# Binder design review: DUF1330 domain-containing protein from Campylobacterales

Target sequence: MTTYVIGQICITDPVKWTEYKSKVQCTLEPYGGRVLLRGKHIDSFVGTIEYPDIVVIEFDSHENATHWFNSDEYQSIIAIRDKGAKITLHLFQ

Starting binder: SEEEKREKVIEAAEEAYERIKEEYKDDPYFEIEFEIYEDGLLIAISLEFRTSKKPVYDFVYKYVNIDDVEDYDEFADELFDGVVERAR

In silico complex, binder last:
């Protein structure tokens, strides 16, 4: 069943965040991960948003998303990720 | 000098951005966001774009140490070609 990883992002170091983004694409490919969109908060109709940037990543399955997240390739760049931004990553179906 | 290298890398990125805009000038759906970030010897380049060929946004990100850029024309070509390839 198609699984979406949704990130909410507050960029704290744009250089390190861009480094992370430049490296994350190759970690996704072996697991079929595809970045569907990246966006910046511009306004709200209802409620408030804590982290103003978003990313949506699509996987064919929960298993593929989990294998990606736990992969050596991805885990090797999480230090750069965390230096670049405050982030949450949540799975949805 | 470091300053000259930094200026050359930024100029190469700006040249690539202008070439991309010229490449897609007749596409009424073309949109691109171009950002450069600097930190000491490091330059991060972000190109986020959409064309009529792909209705969702796509991305080219580059992160370099200015001392590692040996050919500024090649650097610009890599950015331009990256966008064209992903937009294909």
């Amino acid at each position: 069943m198609t699984t979406y990883v949704i990130g909410q992002i507050c960029i704290t170091d744009p250089v390190k965040w861009t480094e992370y983004k430049s490296k994350v694409q190759c970690t996704l490919e072996p697991y079929g991960g595809r970045v569907l969109l990246r966006g910046k908060h511009i306004d709200s109709f209802v409620g408030t948003i804590e982290y103003p940037d978003i990313v949506v990543i699509e996987f064919d399955s929960h298993e593929n998303a989990t294998h990606w997240f736990n992969s050596d390739e991805y885990q090797s760049i999480i230090a750069i990720r965390d230096k670049g931004a405050k982030i949450t990553l949540h799975l949805f179906q | 000098s470091e300053e000259e290298k930094r200026e050359k890398v930024i100029e190469a990125a700006e040249e690539a951005y202008e070439r991309i805009k010229e490449e897609y000038k007749d596409d009424p759906y073309f949109e691109i966001e171009f950002e450069i970030y600097e930190d000491g010897l490091l330059i991060a380049i972000s190109l986020e774009f959409r064309t009529s060929k792909k209705p969702v946004y796509d991305f080219v990100y580059k992160y370099v140490n200015i001392d590692d850029v040996e050919d500024y024309d090649e650097f610009a070509d890599e950015l331009f070609d990256g966008v064209v390839e992903r937009a294909r």

Every structure and outcome here reflects a computational prediction of the interface, and none is a laboratory measurement.

## 1. E38Y and Y61W

Here's what E38Y and Y61W do to the starting binder, the template for comparison: they lower predicted affinity. On binder strand 3, Tyr61 lies against the target's helical Thr18, Lys21 and Ser22 and hydrogen-bonds to Arg38, while binder Glu38 only grazes target Val15. The mutant has no reliable docked structure, so crowding by tryptophan is only a guess.

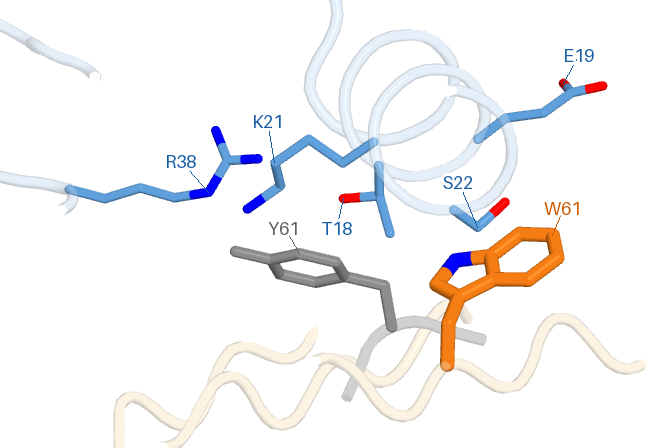
Y61W, with the old side chain gray, the new one orange, and target residues including Thr18, Lys21 and Arg38 blue. Each close-up shows one of several predicted models, with close polar atoms joined by dashes; the description keeps to bonds found in a majority of the models.

## 2. S46Y and E48Q

The S46Y/E48Q variant is one to drop, with far worse predicted binding. On the template's strand 2, Glu48 forms a salt bridge with target Lys21, which binder Ser46 just reaches. The mutant cannot be placed confidently, leaving added bulk and lost charge as possible causes.

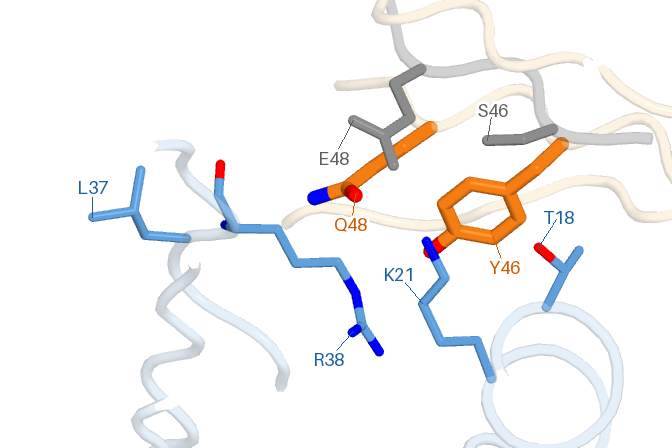
S46Y and E48Q beside target Thr18, Lys21, Leu37 and Arg38.

## 3. E38W and D39I

With E38W and D39I, this binder is expected to grip the target far worse. Both original strand 1 residues meet target Val15, Glu38 only faintly, and binder Asp39 sits near the similarly charged target Asp13. Removing that repulsion looks attractive, yet the hydrophobic pair yields no dependable complex.

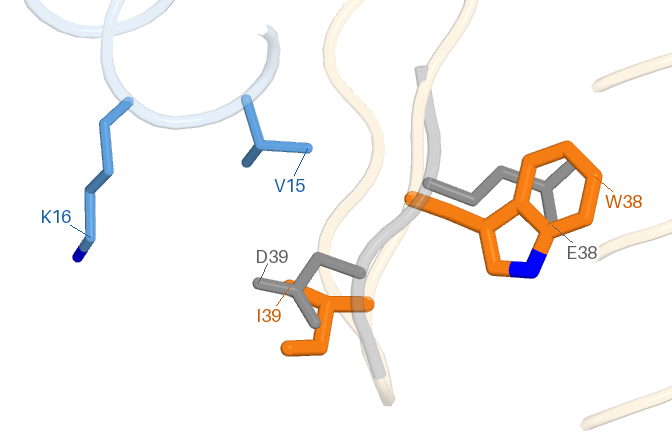
D39I and E38W near target Val15 and Lys16.

## 4. A44L and K62E

Swapping in A44L and K62E lowers modelled affinity. Binder Ala44, on strand 2, nestles against target Val15 and Thr18, whereas binder Lys62 merely brushes Thr18. Leucine may be too large here, though the mutant's placement is too uncertain to confirm it.

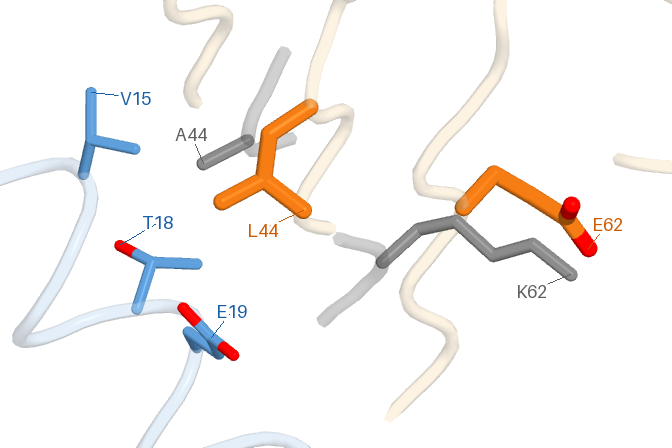
A44L and K62E with target Val15, Thr18 and Glu19.

## 5. Y37R and F59L

The Y37R/F59L variant is set aside, as it is predicted to bind far worse. In the template, Tyr37 rests on target Pro14, and Phe59 on target Val35 and Arg38. The swaps remove both aromatic rings, and no credible binding mode remains to show which matters more.

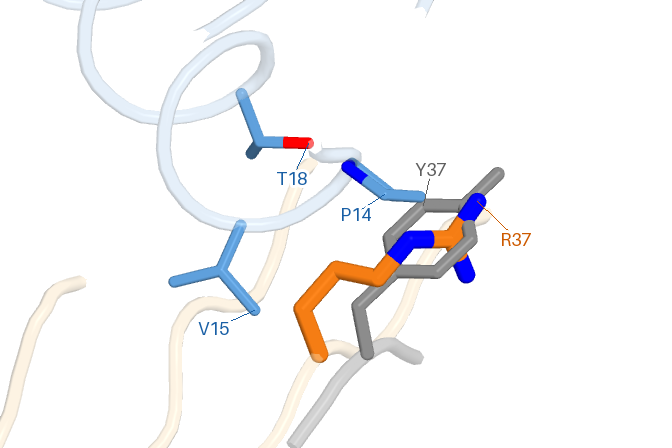
Y37R beside target Pro14, Val15 and Thr18.

## 6. V56Y and F59G

With V56Y and F59G, the predicted grip is far better, and this mutant becomes the template. In the binder's loop, Val56 hardly reaches target Leu36, but Tyr56 spreads across the target strand at Arg34, Val35 and Leu36 and hydrogen-bonds to target Glu58. Binder Gly59 trades the phenyl ring's packing for a backbone hydrogen bond to target Gln25.

Binder Tyr57 also gains a backbone-to-backbone hydrogen bond with target Val35, and binder Glu48 gains packing and a salt bridge with target Arg38. Removing the ring may let the loop settle against the strand, although neither swap can be credited alone.

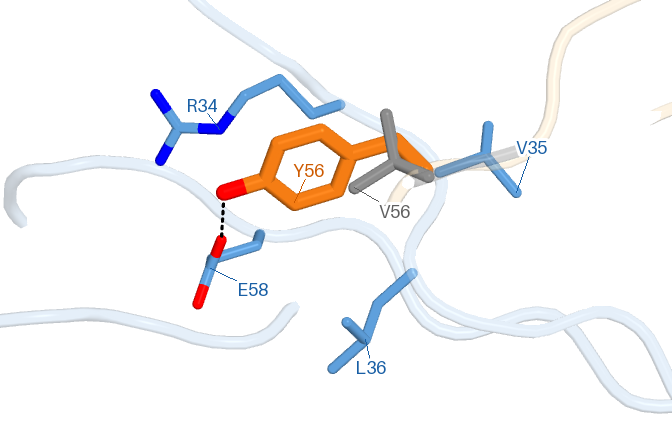
V56Y with target Arg34, Val35, Leu36 and Glu58, the old binder overlaid on the new pose.

## 7. K62Q and R86Y

Together, K62Q and R86Y leave computed affinity about unchanged. Binder position 62 still only skims target Thr18. On binder helix 2, Tyr86 gives up arginine's salt bridge with target Glu29 but stays against target Gln25 and hydrogen-bonds to it, while binder Asp58 loses its own bond there. These changes may cancel, and the template stays.

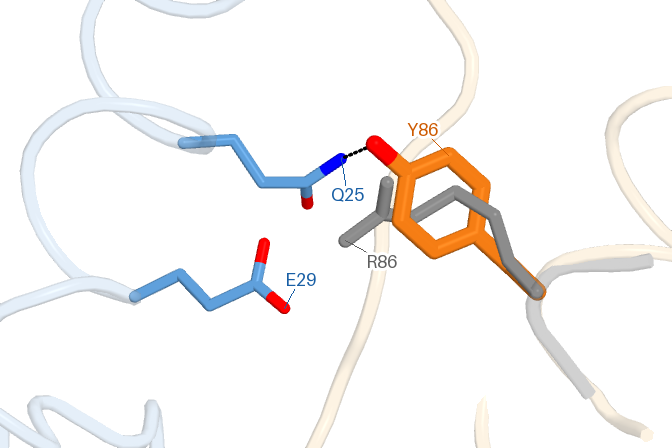
R86Y near target Gln25 and Glu29.

## 8. E48Q and G59S

The E48Q/G59S variant is dropped for far worse predicted binding. Binder Gln48 still touches target Arg38 but loses the salt bridges to it and Lys21. Binder Ser59 keeps the backbone bond to target Gln25, yet both loop tyrosines lose their packing against target Val35. Serine may displace the loop, perhaps compounding the lost charge.

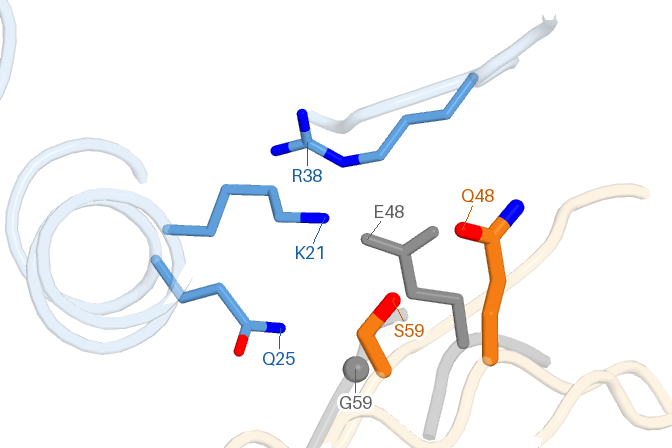
E48Q and G59S with target Lys21, Gln25 and Arg38.

## 9. Y56L and Y57L

With Y56L and Y57L, the modelled grip weakens. Binder Leu56 meets target Leu36 and Leu37, without tyrosine's bond to target Glu58. The backbone bond from binder position 57 moves from target Val35 to Arg38, and binder Glu48 exchanges target Arg38 for Lys40. The loop appears to slide along the strand into a less favorable alignment.

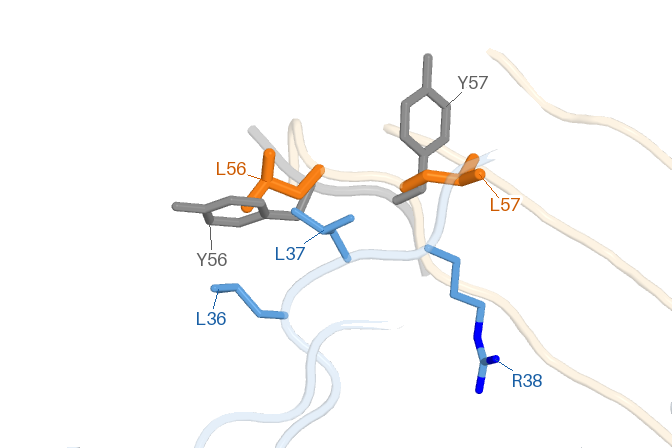
Y57L and Y56L with target Leu36, Leu37 and Arg38, the old binder overlaid on the new pose.

## 10. Y63R and R86L

Here's what Y63R and R86L do: they keep predicted affinity about level. Binder Arg63 retains tyrosine's contacts with target Val15 and Glu19, turning the hydrogen bond to Glu19 into a salt bridge. Binder Leu86 lets go of target Gln25 and Glu29, and binder Gly59 loses its bond to Gln25. The new bridge may offset these losses, but neither swap is kept.

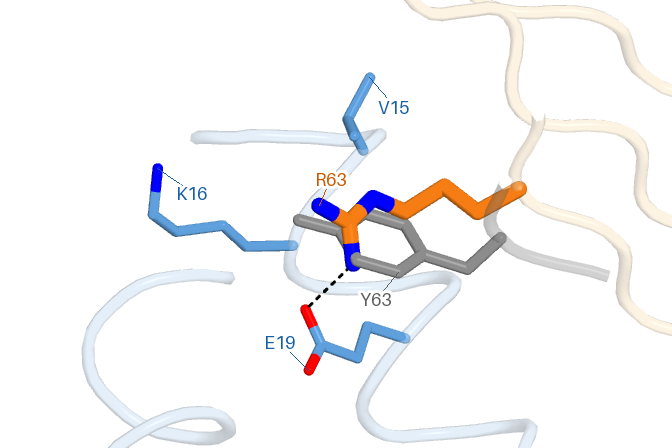
Y63R beside target Val15, Lys16 and Glu19.

## 11. P55L and Y56E

The P55L/Y56E variant is discarded, being expected to bind worse. Binder Leu55 loses proline's faint touch on target Leu36. Of tyrosine's partners, binder Glu56 retains only target Arg34, and binder Tyr57 slips off Leu36. Thinner coverage of the hydrophobic strand or a floppier loop could be responsible.

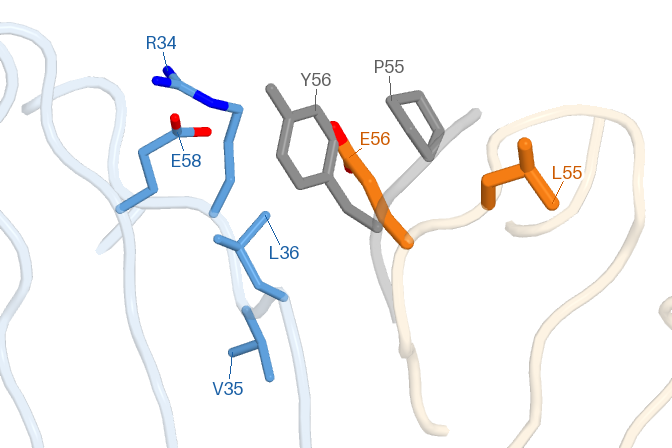
Y56E and P55L near target Arg34, Val35, Leu36 and Glu58.

## 12. E48Q and Y63V

With E48Q and Y63V, this binder is predicted to grip better, and both swaps join the template. Binder Gln48 replaces the salt bridges to target Lys21 and Arg38 with a hydrogen bond to Lys21. Binder Val63 loses tyrosine's hydrogen bond but stays against target Val15 and Glu19 and adds Thr18, which binder Tyr61 releases. Compact valine may fit the helix more snugly, though its effect is not isolated.

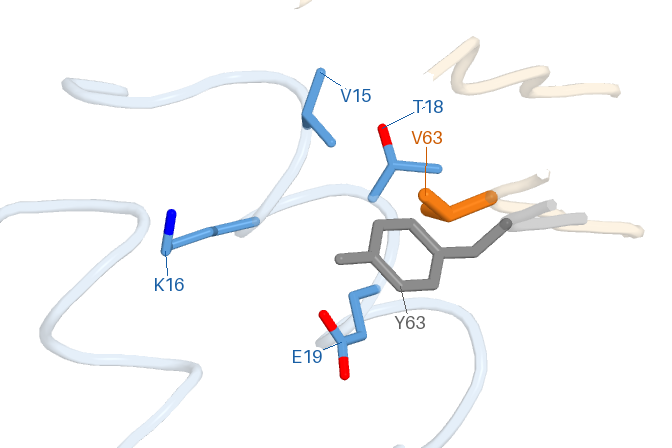
Y63V with target Val15, Lys16, Thr18 and Glu19.

## 13. Y61F and K62R

Making Y61F and K62R leaves expected affinity much the same, so the template stands. Binder Phe61 covers target Lys21 and Ser22 as tyrosine does, suggesting the hydroxyl is dispensable here. Binder Arg62 remains marginal at target Thr18, while binder Gln48 redirects its hydrogen bond from target Lys21 to Arg38.

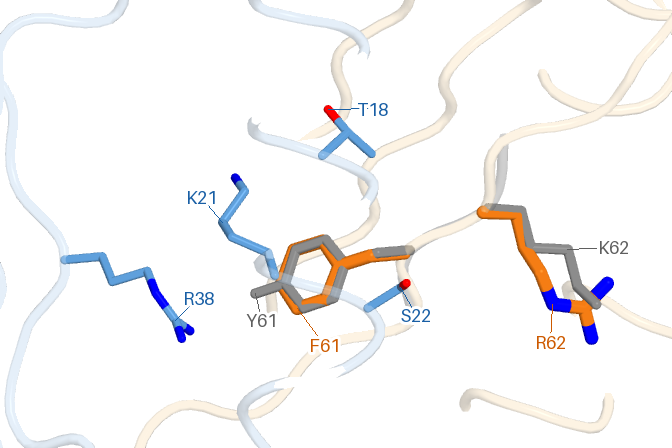
Y61F and K62R beside target Thr18, Lys21, Ser22 and Arg38.

## 14. Q48E and Y56G

The Q48E/Y56G variant brings no clear gain or loss in predicted binding and is not kept. Binder Gly56 scarcely contacts target Val35 and Leu36 and lacks the bond to Glu58, while binder Glu48 regains salt bridges with target Lys21 and Arg38. The charge pairing may compensate, or the tyrosine may matter less than its contacts suggest.

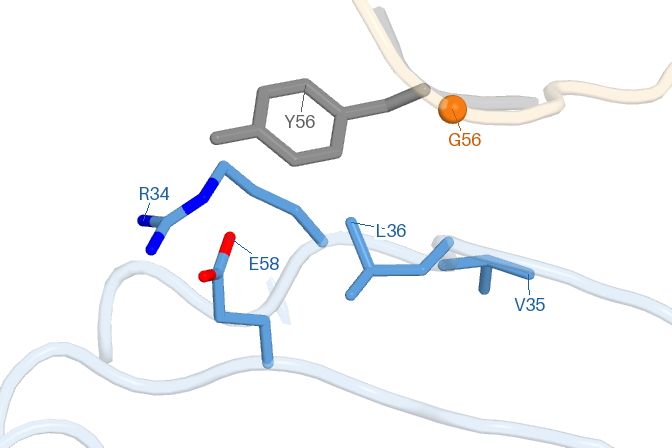
Y56G near target Arg34, Val35, Leu36 and Glu58.

## 15. E38I and Y56L

With E38I and Y56L, the computed grip is far worse. The swaps remove binder Tyr56, which covers target Arg34 to Leu36, and binder Glu38, which lies at the fringe of target Val15. No trustworthy complex emerges, so contacts cannot explain the size of the drop.

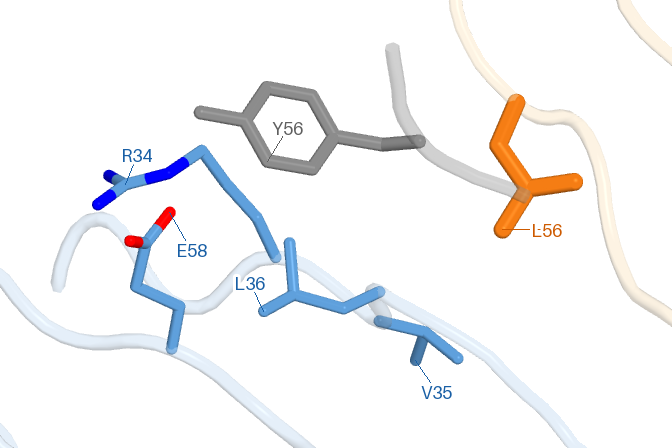
Y56L with target Arg34, Val35, Leu36 and Glu58.

## 16. A44L and Q48E

Here's what A44L and Q48E do: they sharply lower predicted affinity. Binder Leu44 meets target Pro14 and Val15 instead of Val15 and Thr18, while binder Tyr37 leaves Pro14 and binder Asp39 leaves Val15. Binder Glu48 restores a salt bridge to target Lys21, so the likelier cause is leucine wedging strand 1 away from the target helix.

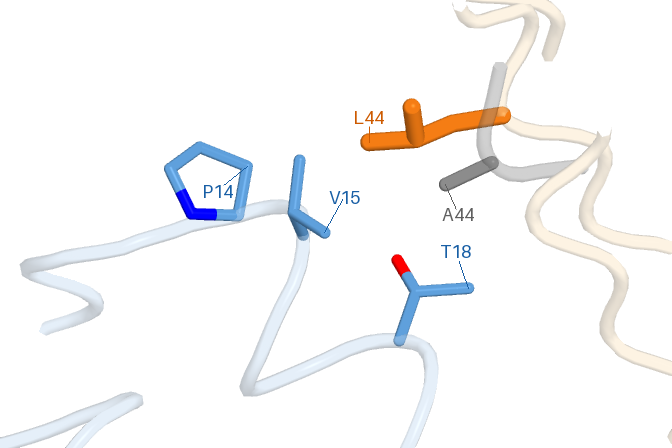
A44L beside target Pro14, Val15 and Thr18.

## 17. Y37L and Y61H

The Y37L/Y61H variant is one to drop, with far worse modelled binding. Binder Leu37 still meets target Pro14, and binder His61 still meets target Lys21 and Ser22. However, binder Glu35, Leu42 and Gln48 lose their interactions with target Lys40, Val15 and Lys21, respectively, and binder Asp58 nears the similarly charged target Glu29. The smaller side chains may seat the sheet differently.

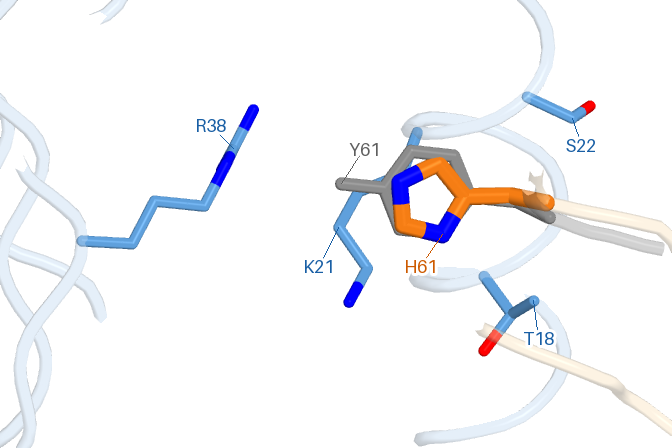
Y61H near target Thr18, Lys21, Ser22 and Arg38.

## What this target wants from a binder

The best design is mutant 12, which carries E48Q, V56Y, F59G and Y63V and is predicted to bind far better than the start.

Final binder: SEEEKREKVIEAAEEAYERIKEEYKDDPYFEIEFEIYEDGLLIAISLQFRTSKKPYYDGVYKVVNIDDVEDYDEFADELFDGVVERAR

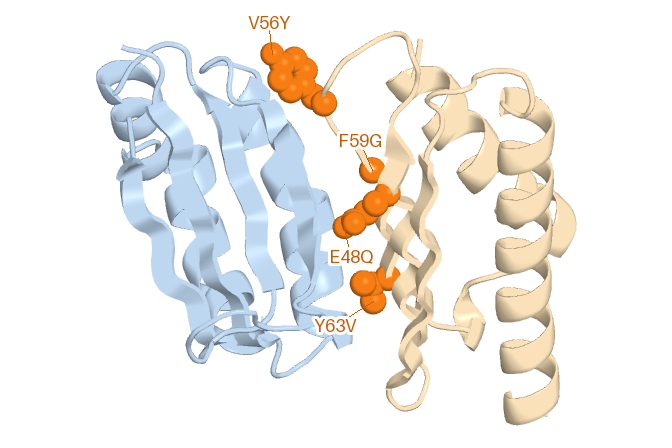
The final complex, with the target pale blue, the binder pale orange, and side chains that differ from the start as orange spheres.

Every swap comes paired with another, so preferences at single positions are inferences. Along the target strand from Arg34 to Leu37, the predictions favor binder Tyr56 and Tyr57 together with Gly59, and a backbone bond from Tyr57 to target Val35. Glycine at binder position 56 is tolerated alongside a restored Glu48.

Against the target helix, they favor small Ala44 and compact Val63 on the binder, with Leu42 on target Val15, Tyr37 on target Pro14, and tyrosine or phenylalanine at 61 over target Lys21 and Ser22. Polar binder residues suit the target's lysines: Glu35 for Lys40, and glutamine or glutamate at 48 for Lys21. Binder positions 62 and 86 appear forgiving.

The predictions disfavor binders with leucine at 44, tyrosine at 46, leucine or glutamate at 56, leucine or serine at 59, tryptophan or histidine at 61, or arginine or leucine at 37. They also favor leaving binder Glu38 alone: despite its minimal contact, every mutant with a hydrophobic residue there fares worse.